# A helical minibinder against ribosomal protein bL25

The target is bL25, a protein of the large subunit of the bacterial ribosome. The site spans a group of strands, their adjoining loops and a short helical stretch, and it faces both helices of a 68-residue minibinder.

Target sequence: MQKVDLKAECRQANGKGAARKLRATGTIPGVLYGGDRDPLPIALNRRDLALIMQGHEGHHLLVQLSVEGANPETTLAFLQDLAVNPVSQMLDHADFRRVDPDKPIRTTVPVHVHGQPAGVRLGGVHQHVLREVEIEATPISLPERIDVDISNLGIGDSLHVSDLLKEGIPYTILTPGDRVISSVHVPRQVAEPAPGEAPAEGAAAPAAQAEENKSS

Starting binder: SEERRERVFERMERRVERMRRILRRGRRRIKRSGLSPEEKRRLREALEELFNEKMRAMFREVRAALNQ

Predicted structure:
Amino acid sequence: MQKVDLKAECRQANGKGAARKLRATGTIPGVLYGGDRDPLPIALNRRDLALIMQGHEGHHLLVQLSVEGANPETTLAFLQDLAVNPVSQMLDHADFRRVDPDKPIRTTVPVHVHGQPAGVRLGGVHQHVLREVEIEATPISLPERIDVDISNLGIGDSLHVSDLLKEGIPYTILTPGDRVISSVHVPRQVAEPAPGEAPAEGAAAPAAQAEENKSS
Amino acid sequence: SEERRERVFERMERRVERMRRILRRGRRRIKRSGLSPEEKRRLREALEELFNEKMRAMFREVRAALNQ
């Protein structure tokens, strides 16, 4: 986990339209909280945050936050949540959590699967059931994501959270190990015995809604 | 609308300030208590965890409201 420098200023959390005025000047409001201290309203340069985020692919951005007017002025913080305007795609609000580099924190990280499951090549359907897992780790040990290869999943196979456990991982997975991450299953019978063959008479009597589209 | 989005942010700001006051009162009560230093430490940690969860929940609510 890389640490990135970010500057901010104290602000007053008051007044009608105060956040709107900040955004008009290229700054966004935020809050710095946690760490056995009061939450501190802050203001950040929108462009500065956007540039840092381009260099990092997750919301687990660890920053050395320098807040002008605060005491202490510098603290280690995590970007915990980010509000984006869905129309303009501009950053609207950012919240940071003060962290101790040696104290574990609990957070969710995305699980990215890669590879094409063997079962899919045989006509199975891959379902990515669990896209995130909760972990506990120190900020330094926290991964941006967990990558897992699913190439070996055949029809009827599932990848579980317990399958993510490896020796020497610097974090603890809190999500129960029996949870399914990905599975490959036969499609419900939708009059599809084999592609390119004349359909067998609905070899099953599907109870589910018929799928309108065929895989290409 | 932009006006609705600004009202969401204004409500959020007021809520943060209320939560800050509650946190300070809780810390003061723990500090003034006659509890042992170990018990005080545990209560401060619990208060911090509760506050962090409420802050995260509030920010999620704000983000959801902004996306409507």
């Amino acid at each position: 986990m890389q640490k990135v420098d970010l500057k901010a200023e104290c602000r007053q959390a008051n007044g009608k339209g105060a956040a709107r005025k900040l955004r008009a000047t290229g700054t966004i409001p935020g809050v710095l909280y946690g760490g056995d201290r009061d939450p501190l309203p802050i203001a950040l340069n929108r462009r500065d945050l956007a540039l840092i985020m381009q260099g990092h692919e997750g919301h687990h951005l660890l920053v050395q936050l320098s807040v002008e007017g605060a005491n202490p002025e510098t603290t280690l913080a995590f970007l915990q949540d980010l509000a984006v305007n869905p129309v303009s795609q501009m950053l609207d609000h950012a919240d940071f959590r003060r962290v101790d580099p040696d104290k574990p924190i609990r957070t969710t990280v995305p699980v990215h699967v890669h590879g094409q499951p063997a079962g899919v090549r045989l006509g199975g359907v891959h379902q990515h059931v669990l896209r995130e897992v909760e972990i506990e780790a120190t900020p330094i040990s926290l991964p941006e994501r967990i990558d897992v290869d699913i190439s070996n999943l055949g029809i009827g196979d599932s990848l579980h959270v317990s399958d993510l456990l490896k020796e020497g991982i610097p974090y603890t997975i809190l999500t129960p190990g029996d949870r399914v991450i990905s599975s490959v299953h036969v499609p419900r019978q939708v009059a599809e015995p084999a592609p390119g063959e004349a359909p067998a008479e609905g070899a099953a009597a599907p109870a589910a809604q018929a799928e309108e589209n065929k895989s290409s | 609308s932009e006006e609705r989005r600004e009202r969401v942010f204004e409500r959020m700001e007021r809520r943060v300030e209320r939560m800050r006051r509650i946190l300070r009162r809780g810390r003061r009560r723990i500090k003034r208590s006659g509890l042992s230093p170990e018990e005080k430490r545990r209560l401060r940690e619990a208060l911090e965890e509760l506050f962090n969860e409420k802050m995260r929940a509030m920010f999620r609510e704000v983000r959801a409201a902004l996306n409507q």

All structures and binding outcomes here are computational estimates, and none has been measured.

## Helix 2 and the strand surface

Consider aspartate in place of binder Arg56, which is predicted to leave binding about the same. The arginine rests on target Gln80, close to the like charge of Arg97. Aspartate forms a salt bridge with Arg97 and a hydrogen bond to target Tyr33, but contacts lost at binder Glu48 and Asn52 may offset these. Arg56 stays.

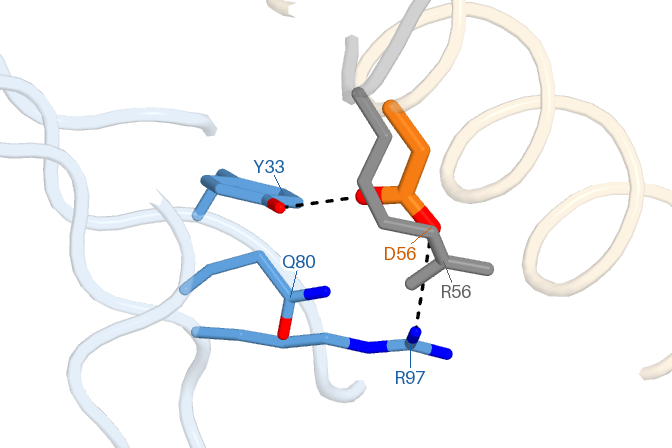
Aspartate in place of Arg56 near Tyr33, Gln80 and Arg97, with the old side chain gray, the new one orange and target residues blue. Each close-up shows one of several predicted models, with close polar atoms joined by dashes; the discussion ignores those that don't recur across predictions.

Introduced into the binder, alanine in place of Phe59 lowers predicted affinity. The phenyl ring covers target Val31, Tyr33, His93 and Asp95, and the mutant has no reliably modelled pose. A methyl group is probably too small for this patch.

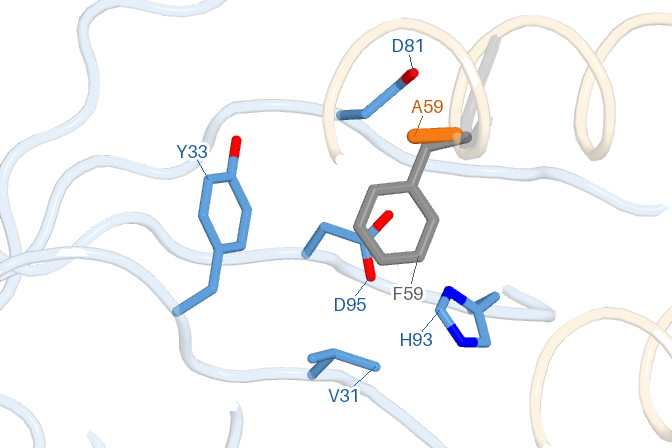
Alanine in place of Phe59, with target Val31, Tyr33, His93 and Asp95.

Once the binder has aspartate in place of Asn52 and leucine in place of Phe59, predicted affinity is higher. Asp52 turns a packing contact with target Arg97 into a salt bridge. Leu59 covers less than the ring does but remains against target Tyr33 and Asp95. Either mutation could be responsible, and both enter the working design.

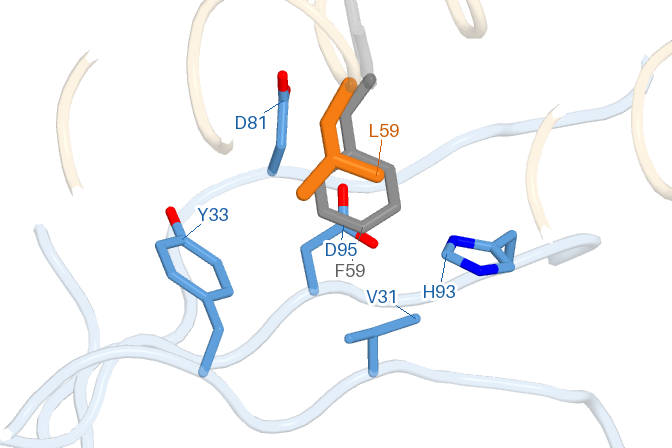
Leucine in place of Phe59, with target Val31, Tyr33, His93 and Asp95.

## Side chains across both helices

Summary for lysine in place of binder Arg20: a neutral change in predicted binding. Both long, positive side chains lie against target Asp38 and Pro39, so lysine seems to do the same job in this helix 1 position. The working design keeps arginine.

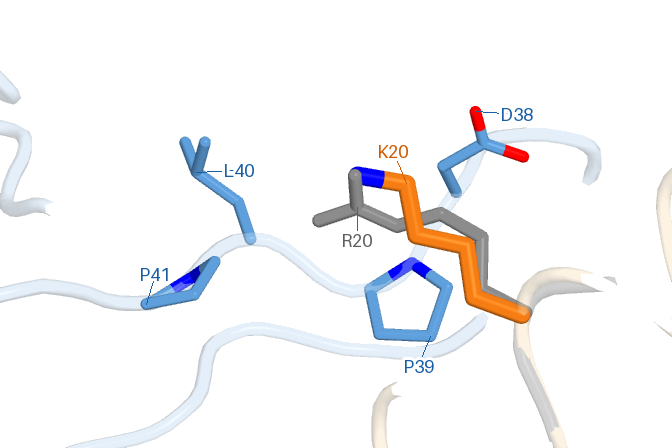
Lysine in place of Arg20, beside target Asp38 to Pro41.

With methionine in place of binder Arg56, affinity is expected to fall sharply. Arg56 now touches target Tyr33, Gln80 and Arg97, while the mutant cannot be placed with any certainty. Removing the like charge is evidently not enough. Since aspartate was tolerated earlier, this spot may prefer a polar side chain.

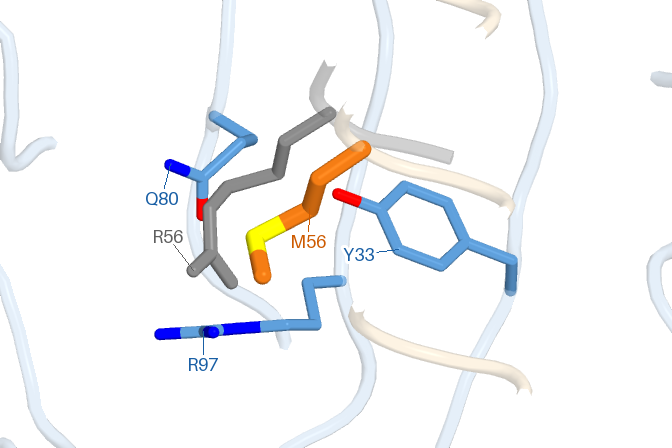
Methionine in place of Arg56, with target Tyr33, Gln80 and Arg97.

The mutant with lysine in place of binder Arg44 is computed to bind on par with the working design. Neither residue makes a lasting contact with the target from this part of helix 2, and the charge is unchanged. The mutation is not kept.

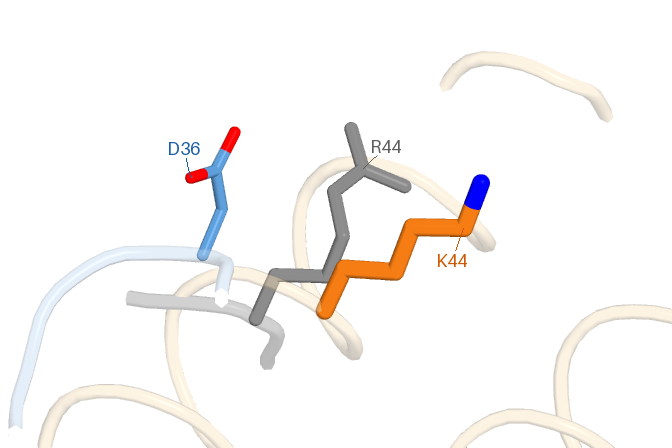
Lysine in place of Arg44, with target Asp36.

Consider phenylalanine in place of binder Glu6 together with glutamine in place of Leu59, which greatly weakens predicted binding. No dependable pose emerges. Phenylalanine cannot reproduce the salt bridge from Glu6 to target Arg23, and glutamine puts a polar amide where leucine meets target Tyr33. Either could do the damage.

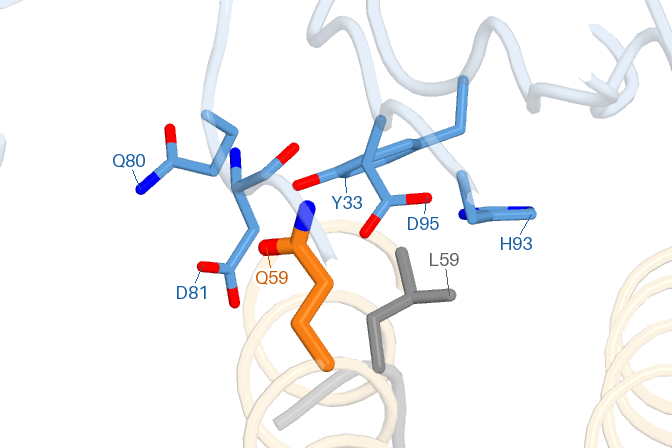
Glutamine in place of Leu59, overlaid on the earlier design's pose, with target Tyr33, Asp81, His93 and Asp95.

## The target's loops

Introduced into helix 2, asparagine in place of Glu48 improves predicted affinity. Glutamate lies against target Gly35 and Asp36, placing acid beside acid. The neutral amide hydrogen-bonds to Asp36, which also gains a salt bridge from binder Arg44. Relief of charge repulsion is a likely reason, and Asn48 is carried forward.

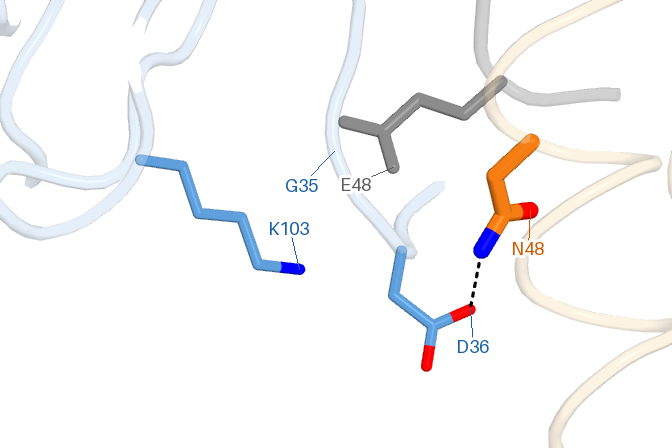
Asparagine in place of Glu48, with target Gly35, Asp36 and Lys103.

Once aspartate is in place of binder Glu13, modelled affinity is higher. The salt bridge from helix 1 to target Arg11 survives, and the shorter side chain also settles against target Ala13. It may hold the same charge in a snugger fit. Asp13 joins the working design.

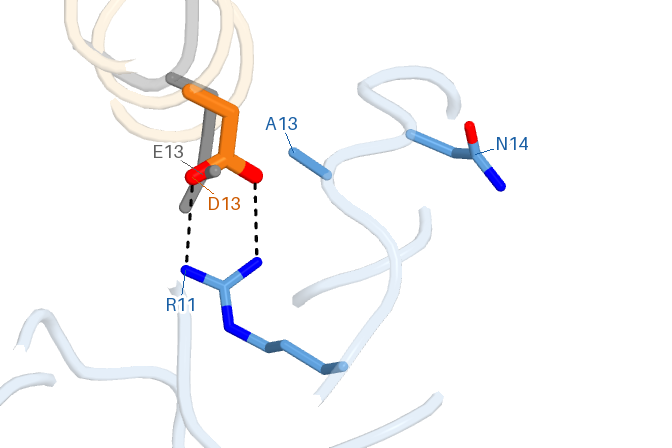
Aspartate in place of Glu13, with target Arg11, Ala13 and Asn14.

Summary for methionine in place of binder Glu10: little predicted change. Glutamate touches target Lys16 and hydrogen-bonds to the Gly17 backbone, whereas methionine leans on Gly15. Binder Glu6 takes over the bond to Gly17 but gives up target Arg23, and binder Arg20 pairs with target Asp38. The exchanges appear to balance, and Glu10 stays.

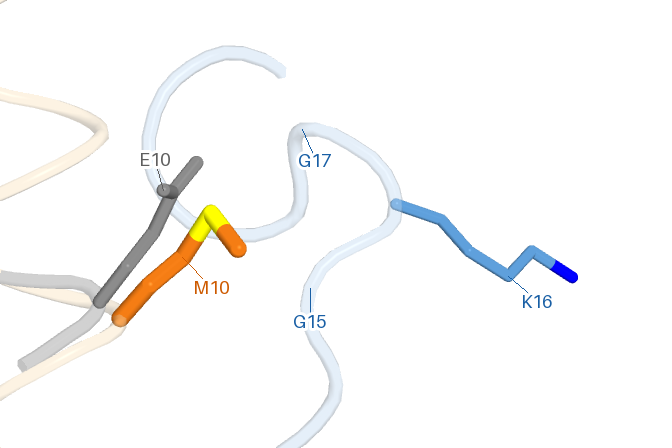
Methionine in place of Glu10, with target Gly15, Lys16 and Gly17.

With tyrosine in place of binder Leu23, affinity is expected to increase. Leucine only grazes target Arg37, Asp38 and Pro39. Tyrosine sits against Arg37 and Asp38 and hydrogen-bonds to the Arg37 backbone, so its reach and polar tip seem to suit this loop. Several other helix 1 contacts shift, and Tyr23 is adopted.

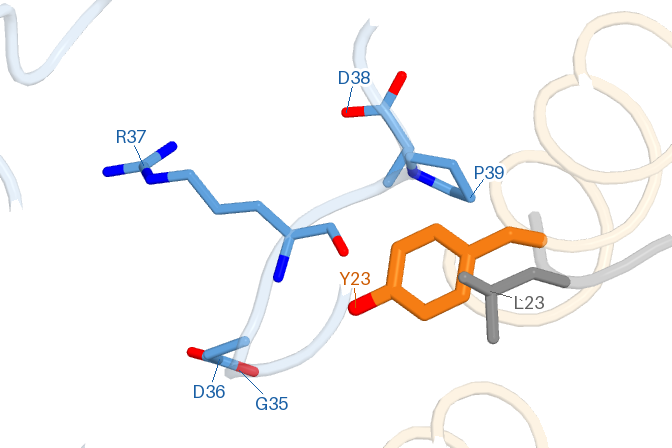
Tyrosine in place of Leu23, beside target Gly35 to Pro39.

The mutant with methionine in place of binder Arg20 is computed to bind far more weakly than the working design. By now the arginine forms a salt bridge with target Asp38, hydrogen-bonds to the Pro39 backbone and lies on Pro39 and Pro41. Methionine offers length without charge or a hydrogen-bond donor, which may be why its pose is uncertain.

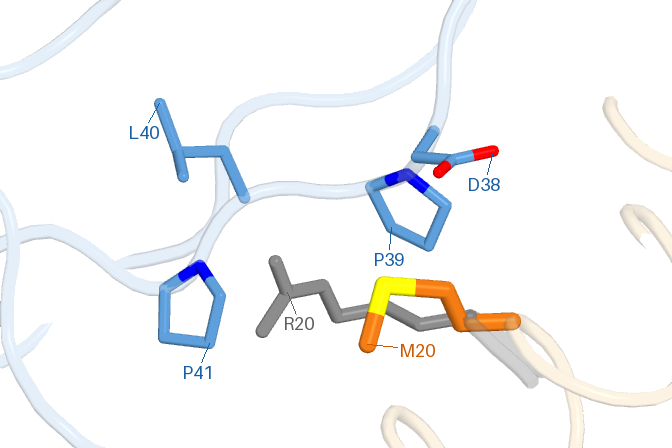
Methionine in place of Arg20, beside target Asp38 to Pro41.

## Along the length of the interface

Consider glutamine in place of binder Glu6 plus tyrosine in place of Glu17, which worsens predicted binding. Gln6 hydrogen-bonds to the backbone of target Arg20 but lacks the salt bridge to Arg23. Tyr17 touches target Pro41 where glutamate touches Ala13. Binder Arg5 also loses target Val84 and Pro86, suggesting that helix 1 shifts, though neither mutation can be singled out.

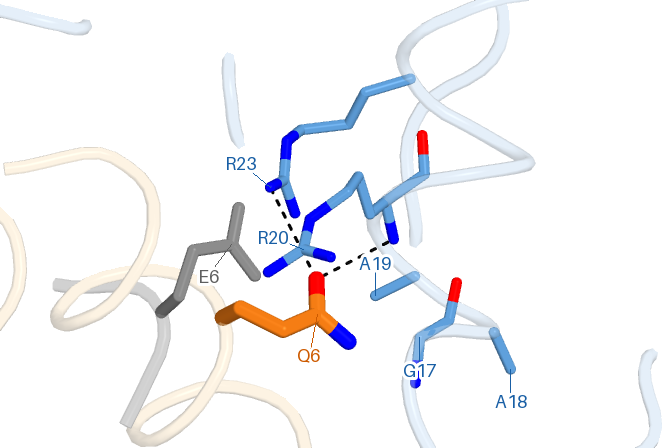
Glutamine in place of Glu6, with target Gly17, Ala19, Arg20 and Arg23.

Introduced together into the binder, lysine in place of Arg20 and methionine in place of Leu66 reduce predicted affinity. Lysine still touches target Asp38 and Pro39, but without arginine's salt bridge and backbone bond. Position 66 hardly reaches the target with either residue. Lysine was neutral before, so Arg20 may matter more in its present surroundings, but an effect of Met66 cannot be excluded.

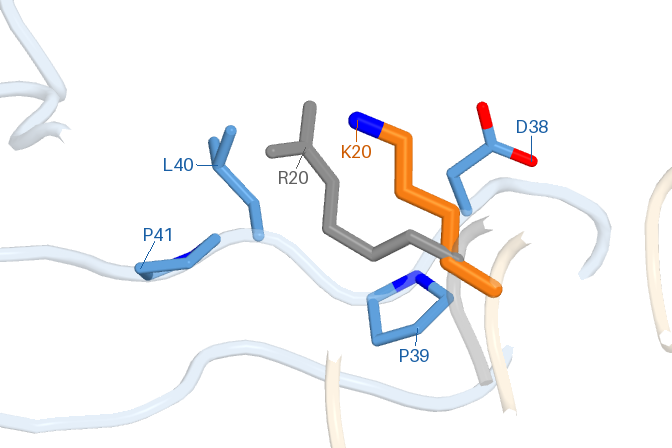
Lysine in place of Arg20, with target Asp38, Pro39 and Pro41.

Once the binder carries lysine in place of Phe9 and tryptophan in place of Arg56, predicted affinity is much lower. Phe9 nestles among target Arg23, Ala83, Asp92 and His93. Lysine pairs with Asp92 but loses most of that packing and brings positive charge near Arg23. Trp56 leaves target Tyr33 and Arg97 for Gln80, Arg106, Thr107 and Glu134. Both changes are plausible causes.

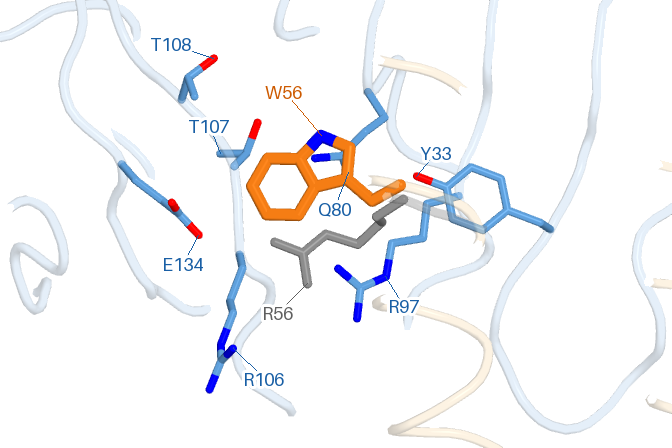
Tryptophan in place of Arg56, with target Tyr33, Gln80, Arg97, Arg106, Thr107 and Glu134.

Summary for isoleucine in place of binder Asn48: a predicted setback. Isoleucine touches target Gly35 and Asp36 but cannot make asparagine's hydrogen bond to Asp36. Binder Tyr23 picks up a bond to that aspartate, yet more distant contacts are lost. The loop seems to prefer a neutral polar partner over either an acid or a hydrocarbon.

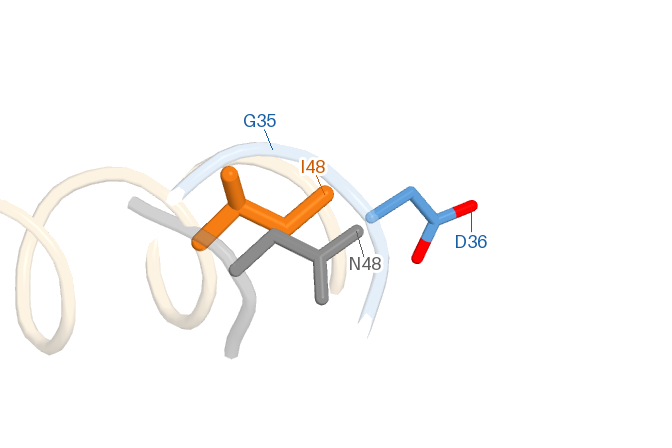
Isoleucine in place of Asn48, with target Gly35 and Asp36.

With methionine in place of binder Tyr23 and tryptophan in place of Arg63, affinity is expected to drop steeply. Met23 touches target Pro39 and loses the bond to the Arg37 backbone. Trp63 keeps a hydrogen bond to the backbone of target Leu82 but forfeits the salt bridges to Asp81 and Asp95. Polar links disappear from both helices, and their shares of the loss are unknown.

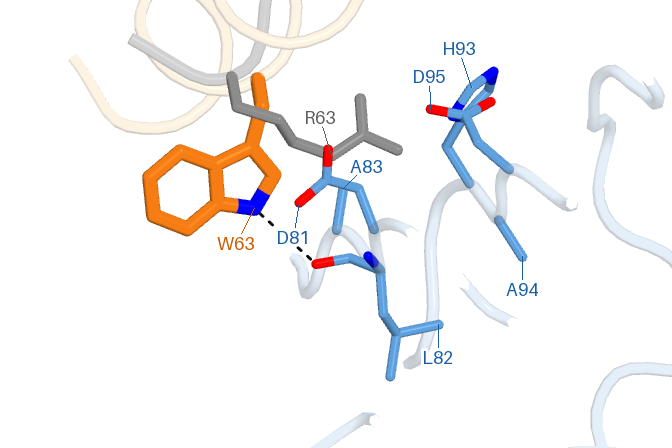
Tryptophan in place of Arg63, with target Asp81, Leu82, Ala83 and Asp95.

The mutant with methionine in place of binder Val16 is computed to bind far more weakly than the working design. Methionine retains valine's contacts with target Val31 and Pro41 and adds Pro39, so local contacts do not explain the drop. The longer side chain may displace helix 1, since binder Arg5 loses target Val84 and Pro86 and binder Phe9 loses Ala83.

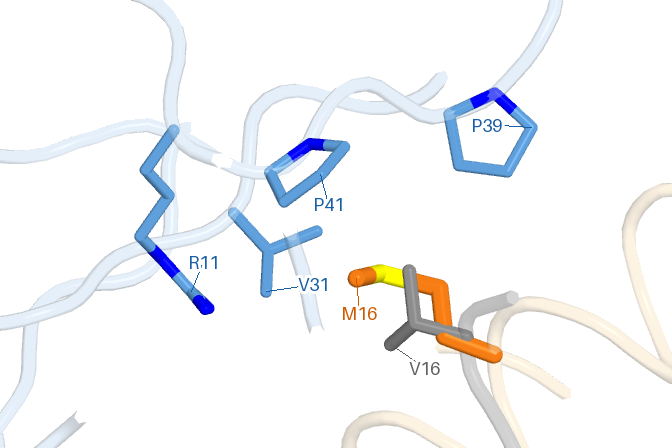
Methionine in place of Val16, with target Arg11, Val31, Pro39 and Pro41.

## The complete interface

The best design carries Asp13, Tyr23, Asn48, Asp52 and Leu59. It is predicted to bind far better than the starting binder, with a confidently modelled interface.

Final binder: SEERRERVFERMDRRVERMRRIYRRGRRRIKRSGLSPEEKRRLREALNELFDEKMRAMLREVRAALNQ

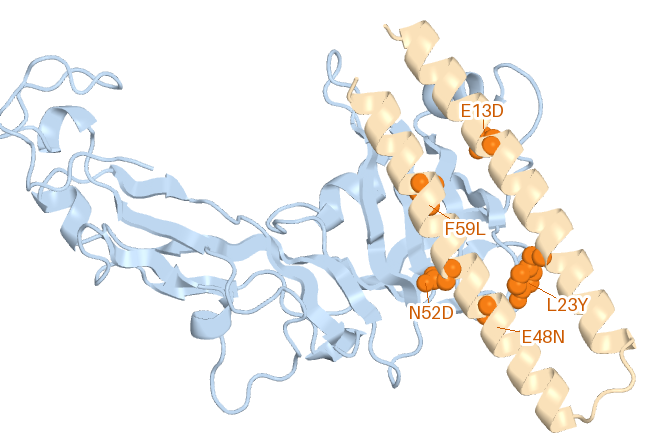
The final complex, with the target pale blue, the binder pale orange and side chains that differ from the start as orange spheres.

Against the target's strands, the predictions favor nonpolar side chains of suitable size: a compact valine at binder position 16, and leucine or phenylalanine at 59 over target Tyr33. Around the loop from target Gly35 to Pro39, they favor side chains that can hydrogen-bond, namely binder Arg20, Tyr23 and Asn48.

Elsewhere they favor matched charges. A short acid at binder position 13 meets target Arg11. The preferred design also sets Glu6 against target Arg23, Asp52 against target Arg97, Arg63 against target Asp81 and Asp95, and the ring of Phe9 against target His93, although those four binder residues were only changed in pairs with others.

The predictions argue against alanine at binder position 59, methionine at 16, and an acid or isoleucine at 48. They also discourage replacing Arg20 or Arg56 with methionine, even though Arg56 sits beside a like charge.